A nanobody against a bacterial ArsR-type protein

The surface covered by this nanobody was a largely helical patch of a bacterial HTH arsR-type domain-containing protein. It was rich in aromatic rings, with serine, threonine, glutamine and arginine offering polar contacts alongside them. All structures and outcomes here were predicted by computation, not measured.

Target sequence: MKTPKQLERYFKGAANHHRIAILSLVERQNGATVEKIAAVLGANFKTISQHTKVLVQAGLLNKSYRGRQVHHSLSPYGQSFIRFMKTF

Starting nanobody: QVQLVESGGGVVQAGGSLRLSCAASGSDSFIIFMAWYRQAPGNVRRLVAAIFVPFGLTNYEDSVRGRFTISRDNAENTVSLQMNSLKPEDTAIYYCNVDSVSDSGKGTRLSWGQGTQVTVSS

This is the structural model for those sequences.
């Protein structure tokens, strides 16, 4: 599979390499929090928080709450989007 | 369950055109990813073209870029592959592949068609 940066140009401005990397990580680590995602990707918490909000709003991620923590999983649309990304 | 019906295959001379169609029938819910794969004798099944329906995003294998066009008919729950400027190396069994929302609504279900033969003669 191409890297998130390589795939970014195929999204034609709607995507961001952080958003692609987030979806790939959540596929591998279902239930990831913003803290976990930020740590693994070496990115700022606020940046990841904003991208996860966009992905939830786009219908690619789902949120679930465990106490004060927000856990992320791929929606069916997110699962199919990752499958499409793997065709590159 | 989704039943996939491929059509449009056949024999054509090099330089010709064919249009493949894949129609989804059955009681399954929304289709969100559709693709065509092909398999030549002695080879693995390889991607030809894919579409992610919600965003209208497409991808093509390099050897077919500019010659093949994947498209979706929302009203017919059908995806098509227009194949122009066909070459003998395009000869293969072409398979439709569909990802739909599962009956539970929590995951996806991947379905394959039975395949349709495309033969390009010189």
């Amino acid at each position: 599979m191409k890297t998130p940066k390589q795939l970014e140009r195929y999204f034609k401005g709607a995507a961001n390499h952080h958003r692609i990397a987030i979806l790939s990580l959540v596929e591998r680590q279902n239930g990831a929090t913003v803290e976990k995602i930020a740590a693994v990707l070496g990115a700022n918490f606020k940046t990841i928080s904003q991208h996860t909000k966009v992905l939830v709003q786009a219908g690619l991620l789902n949120k679930s709450y465990r106490g004060r923590q927000v856990h992320h999983s791929l929606s069916p649309y997110g699962q199919s989007f990752i499958r499409f990304m793997k065709t590159f | 369950q989704v039943q996939l019906v491929e059509s449009g295959g056949g024999v054509v001379q090099a330089g010709g055109s064919l249009r493949l169609s894949c129609a989804a029938s059955g009681s399954d819910s929304f289709i969100i990813f559709m693709a065509w794969y092909r398999q030549a004798p002695g080879n693995v099944r390889r991607l030809v073209a894919a579409i992610f329906v919600p965003f209208g995003l497409t991808n093509y294998e390099d050897s077919v870029r500019g010659r093949f066009t994947i498209s979706r008919d929302n009203a017919e729950n059908t995806v098509s592959l227009q194949m122009n400027s066909l070459k003998p190396e395009d000869t293969a069994i072409y398979y439709c592949n569909v990802d739909s929302v599962s009956d539970s609504g929590k995951g996806t279900r991947l379905s394959w068609g039975q395949g349709t033969q495309v033969t390009v003669s010189s």

Numbering is sequential along each chain and follows no antibody scheme. The nanobody's CDR2 covered the target's Phe11, Leu60, Phe81, Phe84 and Phe88, while CDR1 lay along the helix from Pro76 to Thr87, and CDR3 met Pro76, Gln79, Ser80 and Arg83. Each mutant was made from and compared with the baseline, the best design up to that point.

The first substitution, Leu110Ile, changed a CDR3 residue that rested against the target's Arg83. It was predicted to be neutral and was not kept. Isoleucine still met Arg83, suggesting that this contact did not depend on where the side chain branched.

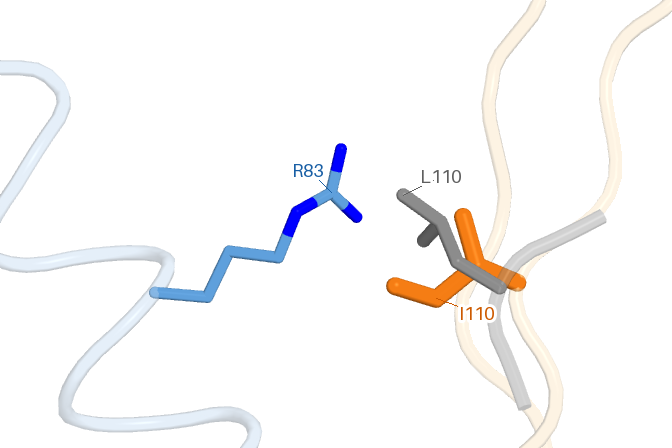
Leu110Ile beside the target's Arg83, with the old side chain in gray, the new one in orange and the target in blue. These views use one predicted model apiece and draw its polar contacts as dashes; the text counts only contacts that most of the models share.

Leu110Lys put a positive charge in place of the same leucine beside Arg83. This mutant ranked about level with the baseline, and leucine stayed. The lysine lay close to the like-charged arginine, and the binder's Phe33 lost contact with the target's Thr87. Flexible side chains and surrounding water may have softened the repulsion.

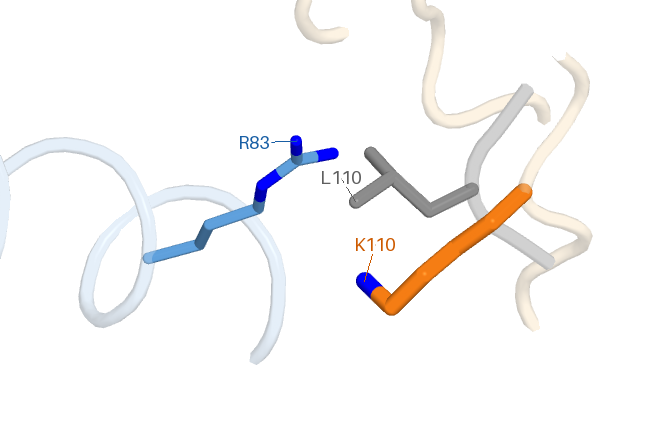
Leu110Lys beside the target's Arg83.

Phe55Tyr and Asn59Ala were combined in CDR2. Phe55 had touched the target's Leu60 and Phe81, while Asn59 had met Phe84 and Phe88 and hydrogen-bonded to Thr87. The modelled interface deteriorated sharply, and the nanobody could no longer be placed reliably. A hydroxyl in oily surroundings, the loss of the asparagine's amide, or both could have been responsible.

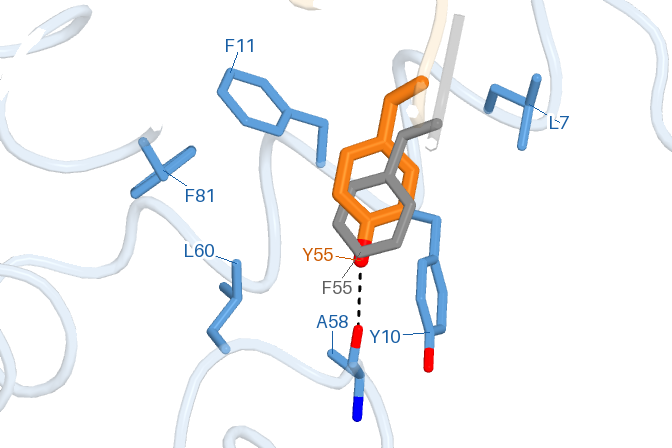
Phe55Tyr among target residues including Leu7, Phe11, Leu60 and Phe81.

Ile32Thr and Phe55Gln made two hydrophobic residues polar. Ile32, in CDR1, had contacted the target's Pro76, Tyr77 and Ser80, and Phe55 had contacted Leu60 and Phe81. The predicted effect was negative. Thr32 still touched Tyr77 and hydrogen-bonded to Ser80 but lost Pro76, while Gln55 found no lasting partner. The new bond probably could not repay the lost hydrophobic packing.

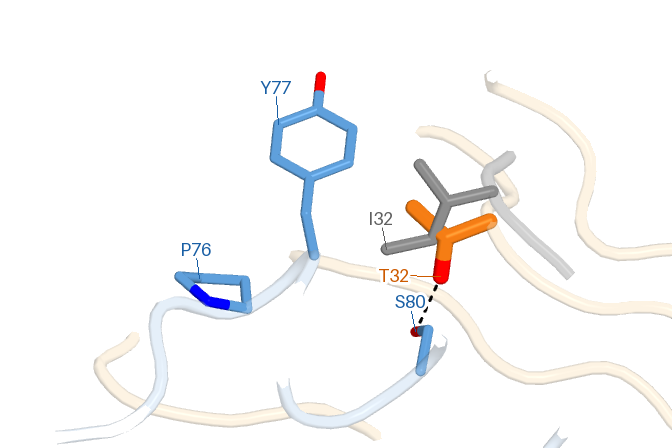
Ile32Thr with the target's Pro76, Tyr77 and Ser80.

Asn59Thr came with Asn97Trp. Asn59 had engaged the target's Phe84, Thr87 and Phe88, whereas Asn97, in CDR3, had made no consistent contact. The mutant ranked far worse and gave no trustworthy binding arrangement. Threonine may have lacked the reach of asparagine, or the bulky tryptophan may have disturbed CDR3.

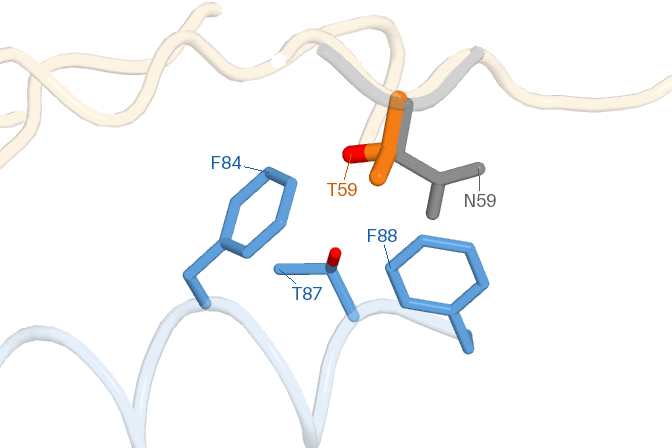
Asn59Thr laid onto the baseline's pose, near the target's Phe84, Thr87 and Phe88.

Phe52Tyr added a hydroxyl to a CDR2 ring that lay against the target's Ser80, Phe81 and Phe84. The modelled interface improved, and this mutant became the baseline. Tyr52 preserved those contacts and hydrogen-bonded to the backbone of the target's Tyr77. The likely advantage was a polar bond gained without giving up aromatic packing.

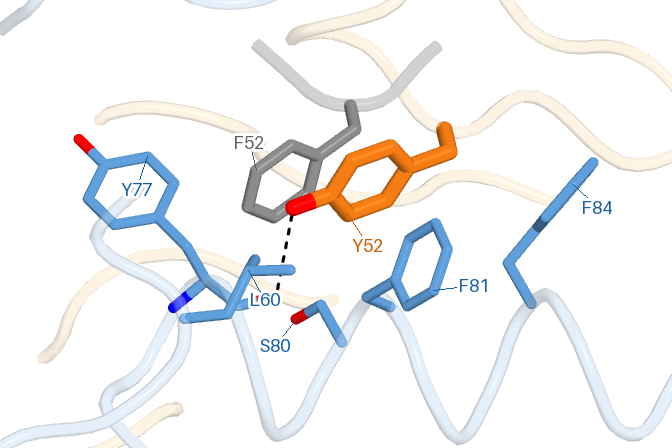
Phe52Tyr with the target's Leu60, Tyr77, Ser80, Phe81 and Phe84.

Phe33Tyr made the same chemical change in CDR1, where the ring had touched the target's Arg83, Phe84 and Thr87. It was predicted to be strongly deleterious. No dependable model of the complex emerged, but the site may have offered neither room nor a partner for the hydroxyl.

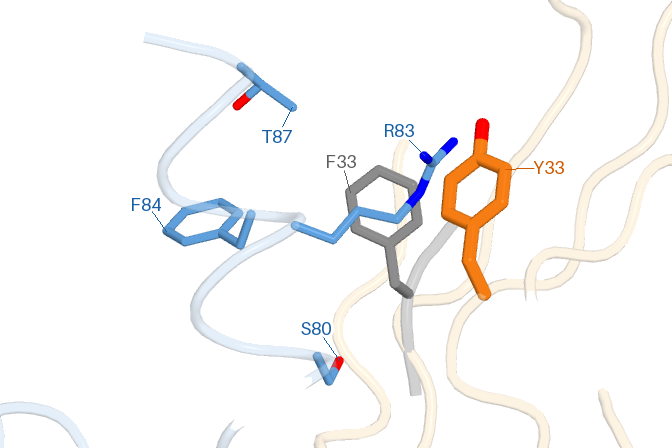
Phe33Tyr with the target's Ser80, Arg83, Phe84 and Thr87.

Lys106Phe replaced a CDR3 lysine that only grazed the target's Pro76 and Gln79. The mutant was predicted to bind more weakly. The new ring merely brushed Pro76, and the binder's Phe33 lost contact with Thr87. That loss had been tolerated with Leu110Lys, so the contacts did not clearly explain the decline.

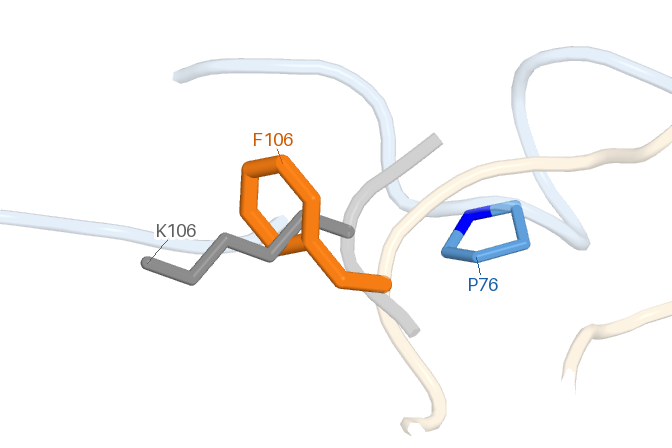
Lys106Phe near the target's Pro76.

Phe33Asp and Phe55Ile removed two rings together. Phe33 had met the target's Arg83, Phe84 and Thr87, and in this baseline Phe55 lay against Leu7 and Phe81. The predicted effect was strongly negative, leaving the nanobody's position uncertain. Burying a charge and shrinking a hydrophobic side chain were both plausible costs.

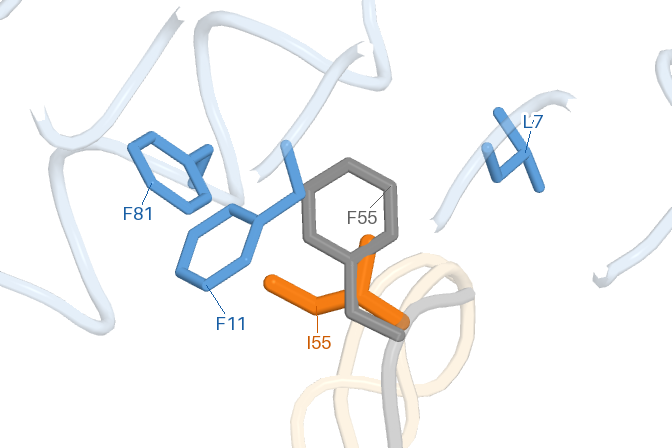
Phe55Ile laid onto the baseline's pose, near the target's Leu7, Phe11 and Phe81.

Pro54Val changed the CDR2 proline that leaned on the target's Tyr77. This mutant ranked far worse, and its contacts could not be assigned with confidence. Since valine is also hydrophobic, proline's contribution may have been to hold the loop's backbone in shape.

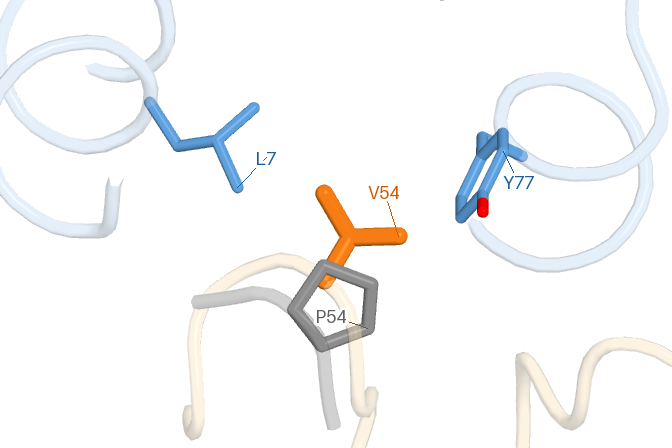
Pro54Val laid onto the baseline's pose, near the target's Leu7 and Tyr77.

Ile32Met was paired with Ala50Pro. Ile32 had touched the target's Pro76, Tyr77 and Ser80, and Ala50, in CDR2, had touched Phe84. The modelled interface deteriorated severely, with no reliable placement. Proline may have distorted the strand leading into the loop, although the methionine's share could not be separated.

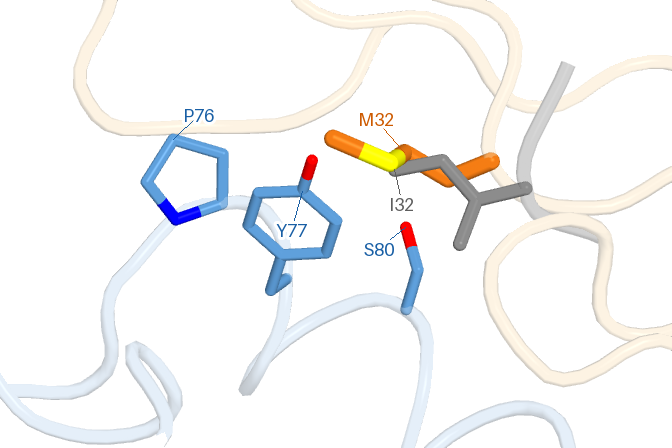
Ile32Met with the target's Pro76, Tyr77 and Ser80.

Tyr52Asp replaced the ring that covered the target's Ser80, Phe81 and Phe84 and bonded to the Tyr77 backbone. Binding was predicted to be much weaker, and no convincing complex was found. Aspartate was probably too short for that bond, and its charge poorly suited to the neighbouring phenylalanines.

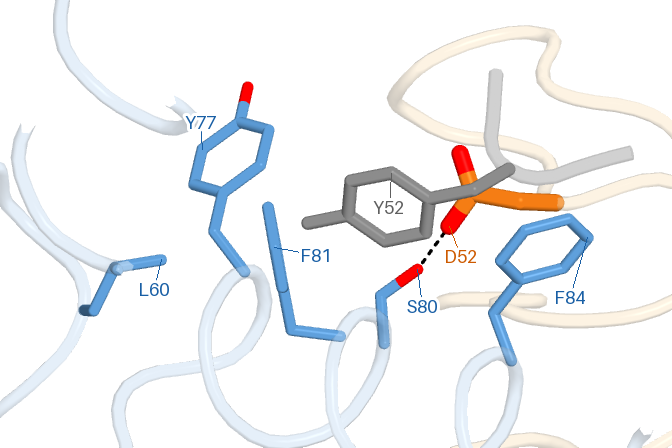
Tyr52Asp with the target's Leu60, Tyr77, Ser80, Phe81 and Phe84.

Pro54Thr and Leu110Trp altered residues that had contacted the target's Tyr77 and Arg83, respectively. The pair was predicted to be highly deleterious, and the binding geometry was unresolved. Given Pro54Val, losing the proline might have been enough, but tryptophan was never tested alone here.

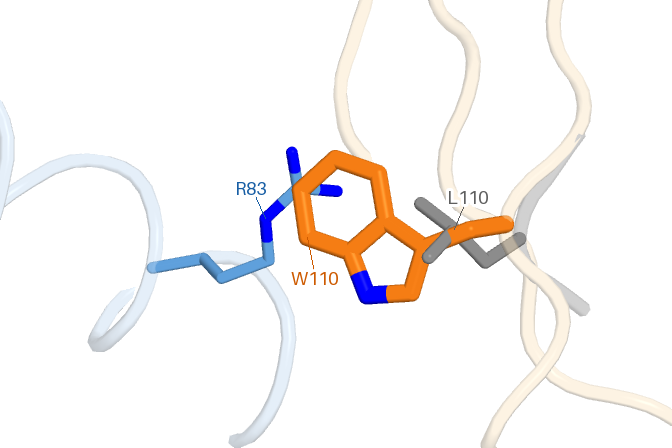
Leu110Trp laid onto the baseline's pose, beside the target's Arg83.

Ile32Leu shifted a methyl branch in the side chain facing the target's Pro76, Tyr77 and Ser80. The predicted effect was positive, and Leu32 joined Tyr52 in the baseline. Leucine kept the same partners. Elsewhere the binder's Leu57 gained contact with the target's Phe81, while its Phe30 left Tyr77 and its Asn97 lost a hydrogen bond that the previous baseline had made to Arg83. A subtly better fit was possible, though these mixed changes did not settle the cause.

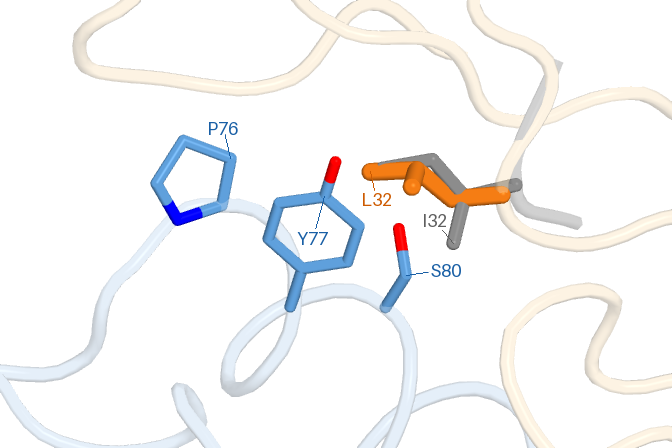
Ile32Leu with the target's Pro76, Tyr77 and Ser80.

Lys106Asn removed the charge from the residue skimming the target's Pro76 and Gln79. The modelled interface was essentially unchanged, so lysine stayed. Asparagine made the same faint contacts, suggesting that this peripheral position accepted another polar residue more readily than phenylalanine.

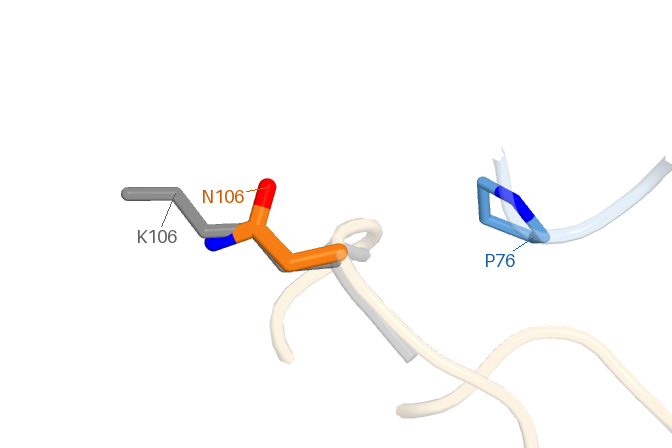
Lys106Asn near the target's Pro76.

Phe30Arg was combined with Val101Leu. Phe30, in CDR1, now had no stable target contact, and Val101, in CDR3, touched the target's Pro76. The mutant was predicted to bind more tightly, and both substitutions entered the baseline. Arg30 hydrogen-bonded to the target's Tyr77 and Leu101 stayed on Pro76, while the binder's Leu57 lost its contact with Phe81. The new bond, the larger hydrophobic side chain, or both may have helped.

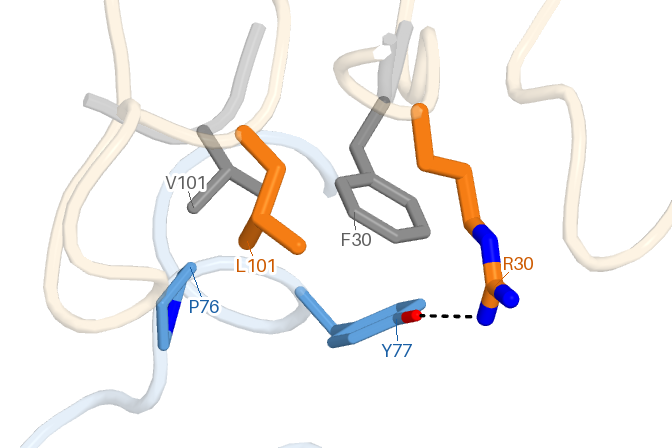
Val101Leu and Phe30Arg with the target's Pro76 and Tyr77.

Phe33Trp enlarged the ring lying against the target's Arg83, Phe84 and Thr87. The mutant ranked far worse and could not be positioned with any certainty. Together with the tyrosine and aspartate mutants, this suggested a snug, nonpolar site matched to phenylalanine.

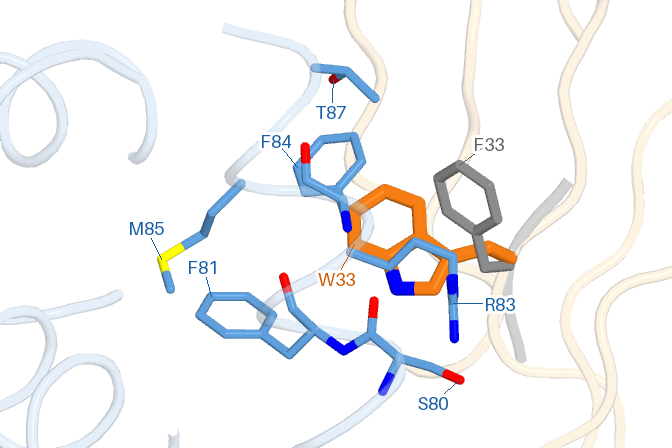
Phe33Trp laid onto the baseline's pose, among target residues including Arg83, Phe84 and Thr87.

The best design overall carried Phe30Arg, Ile32Leu, Phe52Tyr and Val101Leu. It ranked far better than the starting nanobody, and its interface was predicted with confidence.

Final nanobody: QVQLVESGGGVVQAGGSLRLSCAASGSDSRILFMAWYRQAPGNVRRLVAAIYVPFGLTNYEDSVRGRFTISRDNAENTVSLQMNSLKPEDTAIYYCNVDSLSDSGKGTRLSWGQGTQVTVSS

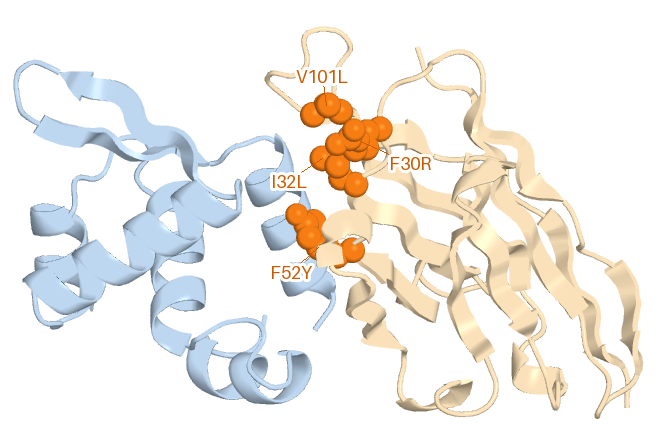
The whole final complex, with the target in pale blue, the binder in pale orange and the side chains that differ from the start as orange spheres.

The predictions favored a binder that covered the target's aromatic patch with closely fitted hydrophobic side chains. They preferred phenylalanine at binder position 33, proline at 54, and tyrosine at 52, where a hydroxyl could reach the target's backbone. Ala50, Phe55, Leu57 and the hydrogen-bonding Asn59 completed this surface, although none was changed alone. Around the target's Pro76 and Tyr77, the predictions favored leucine at binder position 32 and, as a pair, Arg30 and Leu101. In the final model, the binder's Asp99 hydrogen-bonded to the target's Ser80 and formed a salt bridge with Arg83.

There was more freedom at binder position 110, which tolerated isoleucine or lysine, and at 106, which tolerated asparagine but fared worse with phenylalanine. The predictions argued most clearly against enlarging Phe33, replacing Pro54, or trading the ring at 52 for a short, charged side chain. Every mutant that altered Ala50, Phe55 or Asn59 also ranked worse, so they favored leaving those residues in place.